The target was a protein adenylyltransferase, or possibly one domain of it. Its binding site combined a largely helical surface, where hydrophobic side chains lay among polar and charged ones, with neighbouring strands and loops.

Target sequence: MDFNINTWMKGYLDGLKALFASRLQFVGLQGSYCRGEATVNSDIDAVVILDQVTPGDLKAYGAMLDTLPNREKVCGFISGRQELLNWERSDLFQFYHDTTPVLGSIDFLLPQIDHEDIHRAIRIGACNIYHLCGHNMVHEKDVDILKNLYKSAAFTVQAVYYDQTRAYLKQKEELIPLLQPPEREILQTVINLKQQPNMAQTEFEQFSALLFNWAAGLIIEYKTE

Starting minibinder, 63 residues: MTEEERERLEKVIDKFRYQANYLFHGGGELTFFSLRILVESISETAEVPKRYTRALVFQLFGR

Here is the predicted structure of the unmutated complex.
Amino acid sequence: MDFNINTWMKGYLDGLKALFASRLQFVGLQGSYCRGEATVNSDIDAVVILDQVTPGDLKAYGAMLDTLPNREKVCGFISGRQELLNWERSDLFQFYHDTTPVLGSIDFLLPQIDHEDIHRAIRIGACNIYHLCGHNMVHEKDVDILKNLYKSAAFTVQAVYYDQTRAYLKQKEELIPLLQPPEREILQTVINLKQQPNMAQTEFEQFSALLFNWAAGLIIEYKTE
Amino acid sequence: MTEEERERLEKVIDKFRYQANYLFHGGGELTFFSLRILVESISETAEVPKRYTRALVFQLFGR
Repeated sequence: MDFNINTWMKGYLDGLKALFASRLQFVGLQGSYCRGEATVNSDIDAVVILDQVTPGDLKAYGAMLDTLPNREKVCGFISGRQELLNWERSDLFQFYHDTTPVLGSIDFLLPQIDHEDIHRAIRIGACNIYHLCGHNMVHEKDVDILKNLYKSAAFTVQAVYYDQTRAYLKQKEELIPLLQPPEREILQTVINLKQQPNMAQTEFEQFSALLFNWAAGLIIEYKTE
Repeated sequence: MTEEERERLEKVIDKFRYQANYLFHGGGELTFFSLRILVESISETAEVPKRYTRALVFQLFGR
């Protein structure tokens, strides 16, 4: 039962090199495998950047994937260079920082991302959390929904920290001691909830209020672009 | 996907219906992380692989 991402990536990379040769500009890994959070249910979120991508390239890529073990787990992103350079900027910010390079670099994306893109990522995250957290507090009152919103909050915390320091830390445990209130408490709660199968009603109310108030503060702080 | 997995998945998706509709169609915005986190949370809660969740979520809410 032991899937090894490193062994799989070697076969994947060999296949890509055989198929695309010099057209292959970048290969990377995103998602839970690169954050150290993978489980048996995790997808392999692989990133491939070519000089350009045609429908024929996609067909060939699919055929190559069909020869690999665990094909059913493969997900991710394949793009031409120009399409990626012109991607939605707030998504590009998050895409860049969630990607671990395997071959080549995507540092050419950095000049495309400015302060407004980072602030937009924070504001969108805060607005979504504020609305959905409030709705859950009034209506569903569901613990799994709250846990989901805290997971979302973790990425917003990372963006806030990046805005302040220009450092992006993927590992939550490394980031927590560097944070100030309230971000520290938010991220600590993300870690704690991941390991907590049950939640008392008073805990649900306390964690919901903490999250709601934090999001409210961010909306006000990041209201200008 | 087994029948048991399908039943769990459908129940959990129903719990997240408002959140999914808000992100896909309402006043919210899908972002790089919001979609991945939604799919991940539903899959974890239902105890099914993410590939099944992604397929069904996009079938039900994608446009």

Initially, binder helix 1 lay against target Leu132 and Ile145, helix 2 reached across target Phe95 and Phe155, and helix 3 met target Asp43 and Cys75. All structures and binding effects were computed, not measured. Each step made substitutions in the template, the best binder design up to that point.

## Step 1

E29L+I37T+P49Y was predicted to bind far worse. Binder loop residue Glu29 had paired with target Arg120, while Ile37 on helix 2 had rested against target Lys151, Ser152 and Phe155. Binder Pro49 had only grazed the target. Losing both a charge pair and hydrophobic surface may have mattered, but the variant could not be placed reliably.

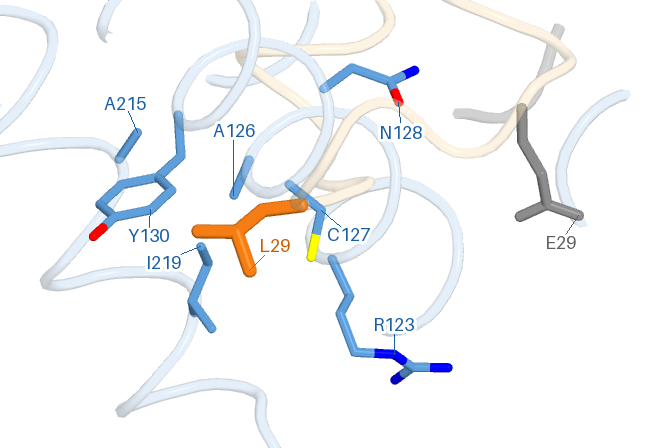
E29L overlaid on the earlier pose, with the old side chain gray, the new one orange, and target residues including Cys127 and Asn128 blue. Dashes in these pictures mark polar contacts in a single prediction; the discussion ignores those that don't recur across predictions.

## Step 2

With F16K+L23E+R54Q, computed binding went down sharply. On binder helix 1, charges replaced Phe16, which had covered target Asp144, Ile145 and Asn148, and Leu23, which had met target Asn128 and Leu132. Binder Arg54, the partner of target Asp43, was also removed. Burying charges is generally costly, though no dependable complex emerged to show the cause.

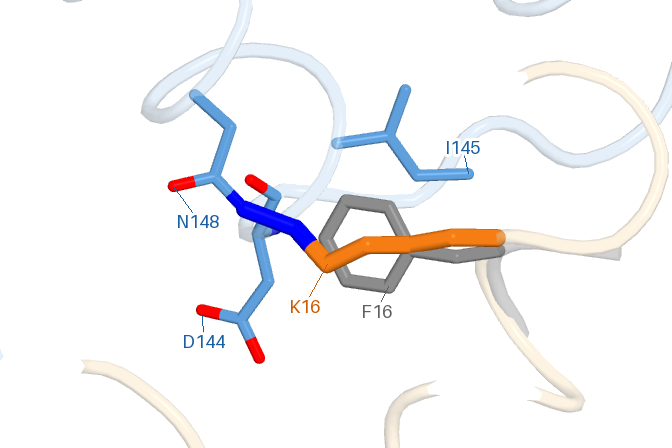
F16K beside target Asp144, Ile145 and Asn148.

## Step 3

Q19M+T45L+K50M was expected to help and became the template. On binder helix 1, Met19 traded a hydrogen bond to target Asn148 for packing against it and Leu149, while still touching Leu132. Binder Leu45 and Met50 kept their predecessors' contacts, and binder Glu40 gained a salt bridge to target Arg35. All three new side chains were more hydrophobic, but none could be credited alone.

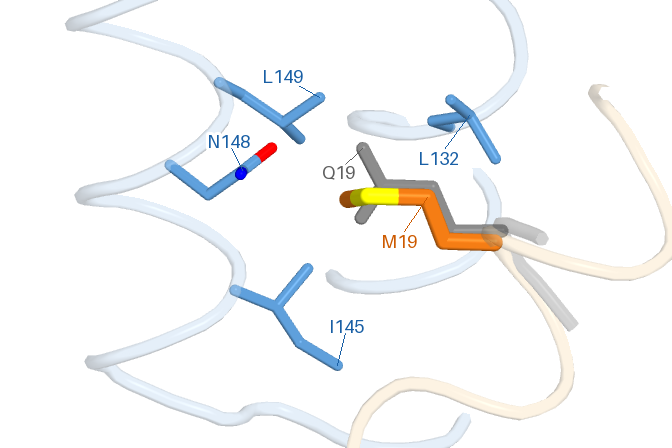
Q19M among target Leu132, Asn148 and Leu149.

## Step 4

F16A lowered computed binding greatly. The binder's phenylalanine had spanned target Asp144, Ile145 and Asn148, whereas alanine scarcely reached the latter two. This single substitution suggested that the large ring anchored helix 1.

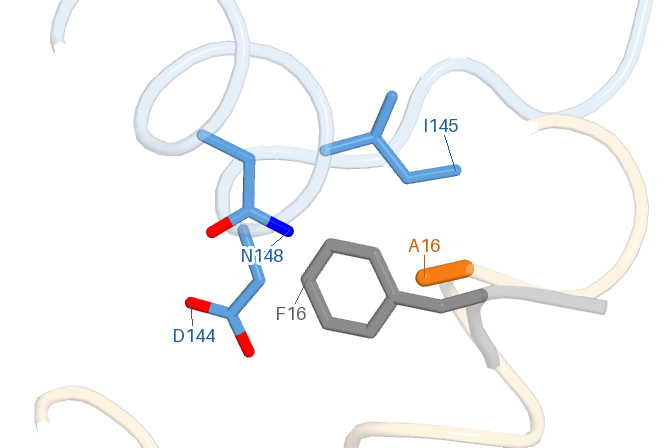
F16A facing target Asp144, Ile145 and Asn148.

## Step 5

The reversion M19Q left predicted binding about the same. Glutamine recovered its hydrogen bond to target Asn148 and gave up contact with target Leu149, apparently an even exchange. Binder Met19 stayed in the template, though it seemed unlikely to explain the gain in step 3 by itself.

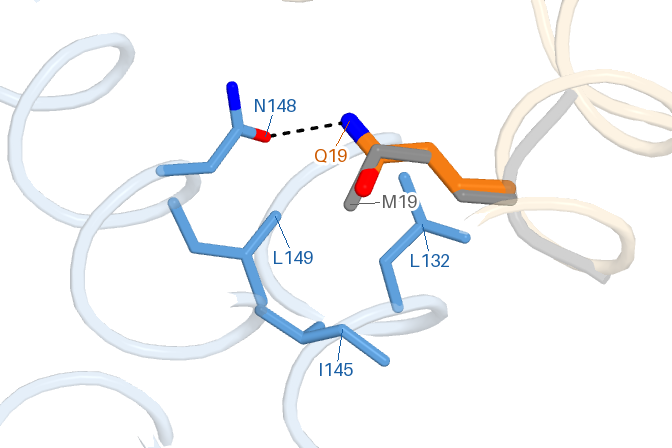
M19Q near target Leu132, Asn148 and Leu149.

## Step 6

Y18I+R36V was expected to hurt severely. On binder helix 1, replacing Tyr18 removed a hydrogen bond to target His131 and packing with Leu132, leaving only His135 in contact. On helix 2, Arg36 had engaged target Gln30, Asp45 and Asp98, but valine found no lasting partner. Both branched replacements were probably too short, although their effects were not separated.

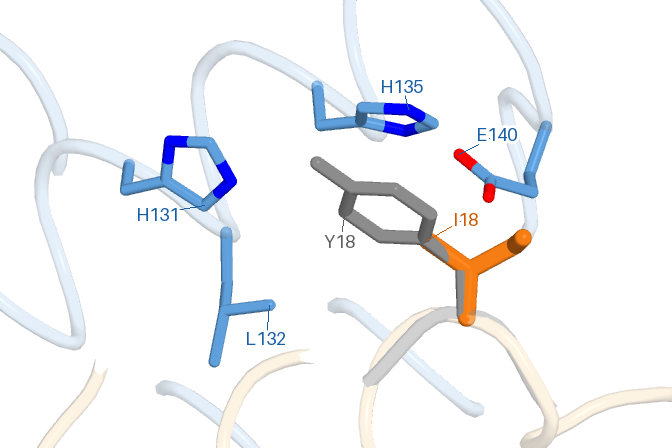
Y18I beside target His131, Leu132 and His135.

## Step 7

Computed binding held roughly level with E29H, which was not kept. In the binder loop, histidine preserved both the packing against target Ile124 and the backbone hydrogen bond to target Asn128. Neither contact required an acidic side chain, which may explain the tolerance.

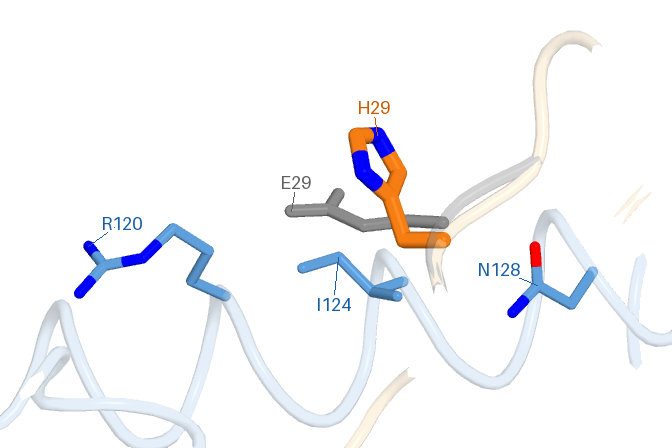
E29H with target Arg120, Ile124 and Asn128.

## Step 8

M19Q+F32Y+L45A was predicted to bind about as well as the template, which stood. Binder Tyr32, on helix 2, retained the ring's packing and added hydrogen bonds to target Gln30 and Asp98. However, binder Arg36 lost its salt bridge to that aspartate, and binder Ala45 no longer held target Asp144. Binder Gln19 behaved as in step 5. Gains and losses may have cancelled, or each may have been small.

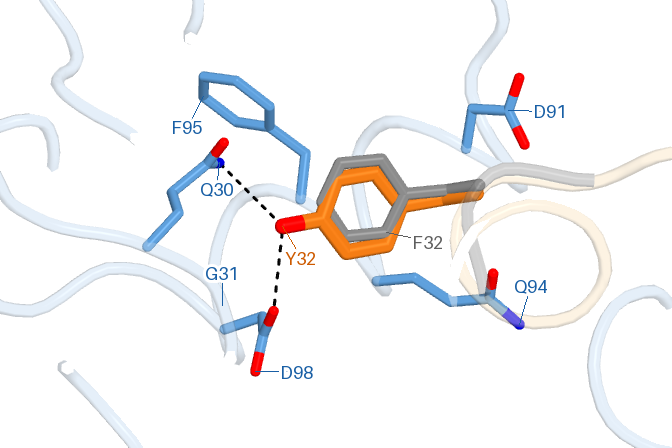
F32Y among target Gln30, Asp91, Phe95 and Asp98.

## Step 9

Y22I+E29R+E47I sent computed binding far down. Binder Tyr22 had laid its ring from helix 1 against target Asn128, His131 and Leu132, while binder loop residue Glu47 had made little contact. Losing the ring, or bringing binder Arg29 near target Arg120, could have been responsible. Without a trustworthy pose, both remained guesses.

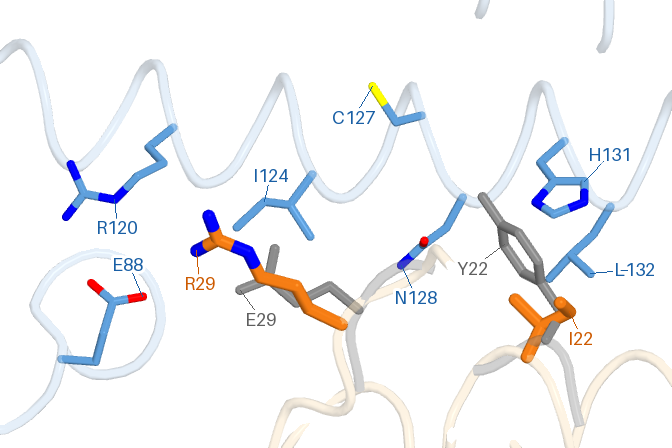
Y22I+E29R near target Arg120, Asn128, His131 and Leu132.

## Step 10

Y22F+L23F+L38A was predicted to bind worse. Binder Phe22 kept the tyrosine's contacts, Phe23 added one with target Leu132, and binder position 38 on helix 2 remained marginal. These local contacts did not explain the decline. Farther away, binder Phe32 lost its contact with target Gln30 and its backbone hydrogen bond to target Asp91, perhaps reflecting a shifted fit.

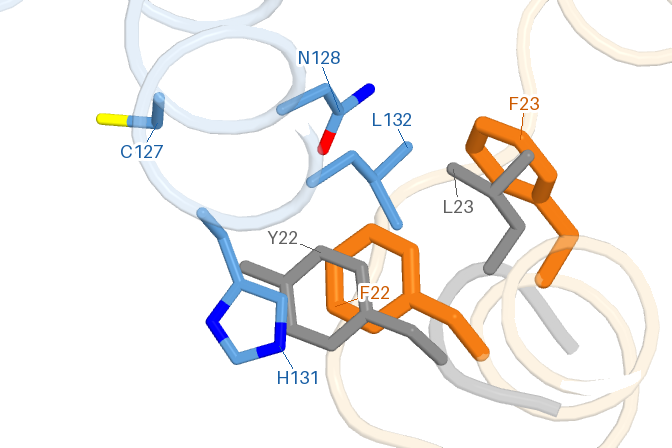
Y22F+L23F against target Asn128, His131 and Leu132.

## Step 11

Computed binding went up with R54Y, and it was carried forward. On binder helix 3, tyrosine gave up the salt bridge to target Asp43 but stayed against target Cys75. Binder Met50 gained a backbone hydrogen bond to that aspartate, and binder Pro49 settled against target Glu72. An aromatic ring may have seated this region better than the flexible, charged arginine.

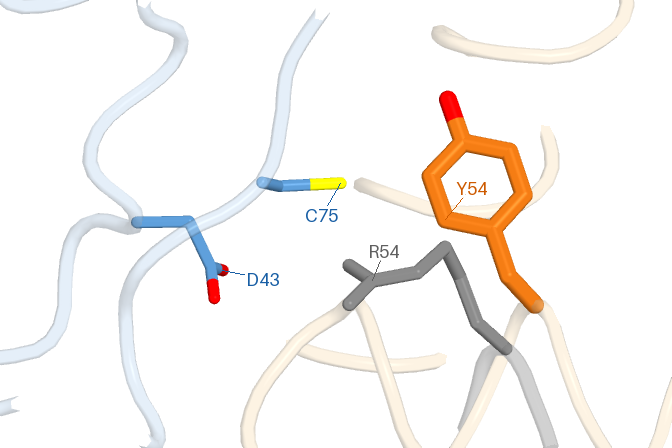
R54Y beside target Asp43 and Cys75.

## Step 12

M19Q+E40D+Y52D was expected to hurt. On binder helix 2, Asp40 kept the salt bridge to target Lys151 but lay near target Asp43 instead of Asp45. On helix 3, Asp52 lost the tyrosine's faint contact with target Glu72, and binder Met50 lost its new hydrogen bond. Since M19Q had been neutral earlier and made the same exchange here, the aspartates near an acidic surface were the likelier cause.

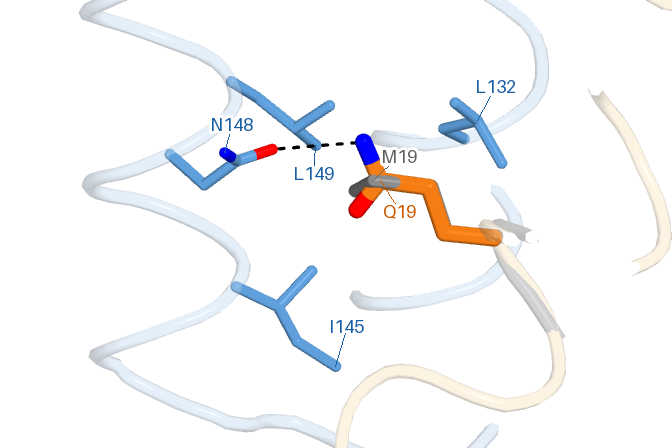
M19Q with target Leu132, Ile145, Asn148 and Leu149.

## Step 13

S34E made little difference to predicted binding and was not retained. Serine on binder helix 2 had hardly reached the target, whereas glutamate formed a hydrogen bond to target Ser152. Binder Tyr22 and Phe32 lost some packing, possibly offsetting that bond.

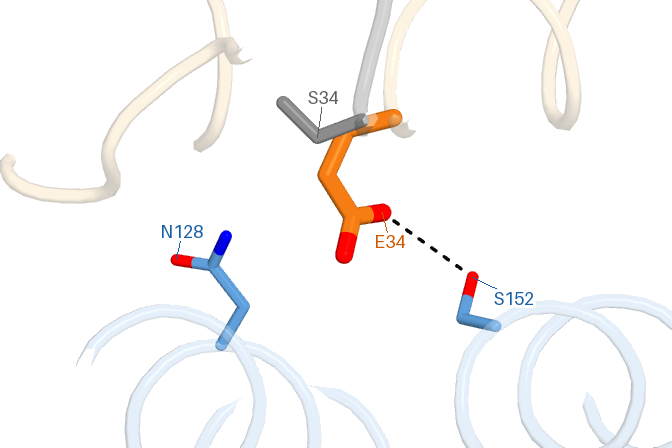
S34E near target Asn128 and Ser152.

## Step 14

F32Y+R36W was predicted to bind better and entered the template. Binder Tyr32 kept its packing against target Gln30, Phe77, Asp91 and Phe95 and added a hydrogen bond to Gln30. Binder Trp36 gave up arginine's bonds to target Gln30 and Asp98, instead resting on target Gly31 and hydrogen bonding to Asp45. Removing a positive charge near target Arg35 may also have helped, but the gain belonged to the pair.

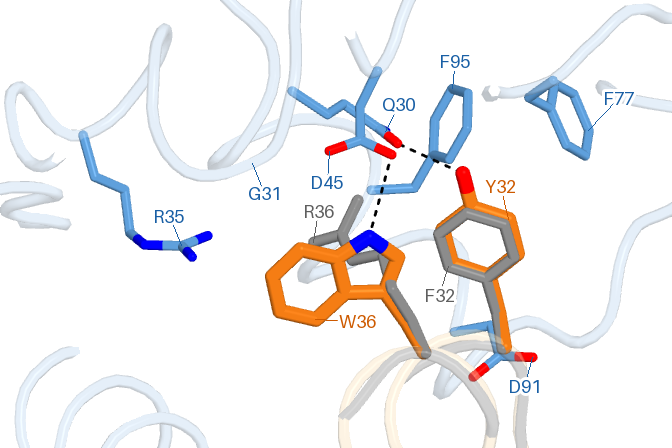
F32Y+R36W among target Gln30, Gly31, Arg35, Asp45 and Phe95.

## Step 15

With E44L+P49M, computed binding fell steeply. Binder Glu44 on helix 2 had formed a salt bridge with target Lys151, and binder Pro49 had touched target Glu72. Losing the charge pair or the proline's stiffening of the loop could have hurt, but the modelled placement was too uncertain to tell.

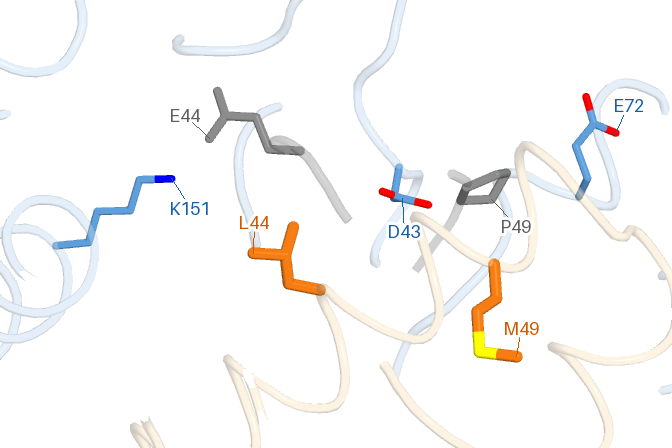
E44L+P49M overlaid on the earlier pose, with target Asp43, Glu72 and Lys151.

## The resulting design

The best design came from step 14 and carried Q19M+F32Y+R36W+T45L+K50M+R54Y. It was predicted to bind far better than the start, with a confidently modelled interface.

Final sequence: MTEEERERLEKVIDKFRYMANYLFHGGGELTYFSLWILVESISELAEVPMRYTYALVFQLFGR

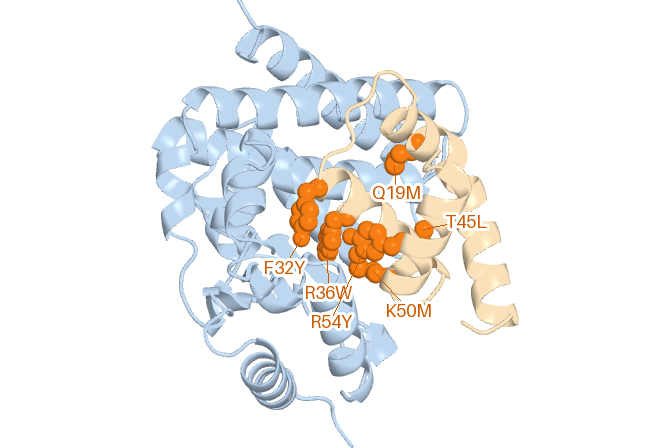
The whole final complex, with the target pale blue, the binder pale orange and side chains differing from the start as orange spheres.

The predictions favored large, mostly aromatic side chains across all three binder helices. The clearest cases were Phe16 against target Ile145 and Tyr54 against target Cys75. Binder Tyr32 and Trp36 were favored together, each combining a ring with a hydrogen bond. Grouped substitutions gave less direct support for keeping binder Tyr18 and Tyr22 over target His131 and Leu132, hydrophobic Ile37 against target Phe155, acidic Glu44 beside target Lys151, and Pro49 in the loop.

Binder position 19 accepted methionine or glutamine, and position 29 glutamate or histidine. Extra hydrogen bonds did not always raise computed binding. The predictions argued against shrinking the aromatic anchors and, more tentatively, against putting charges into hydrophobic contacts or aspartates near target Asp43 and Glu72.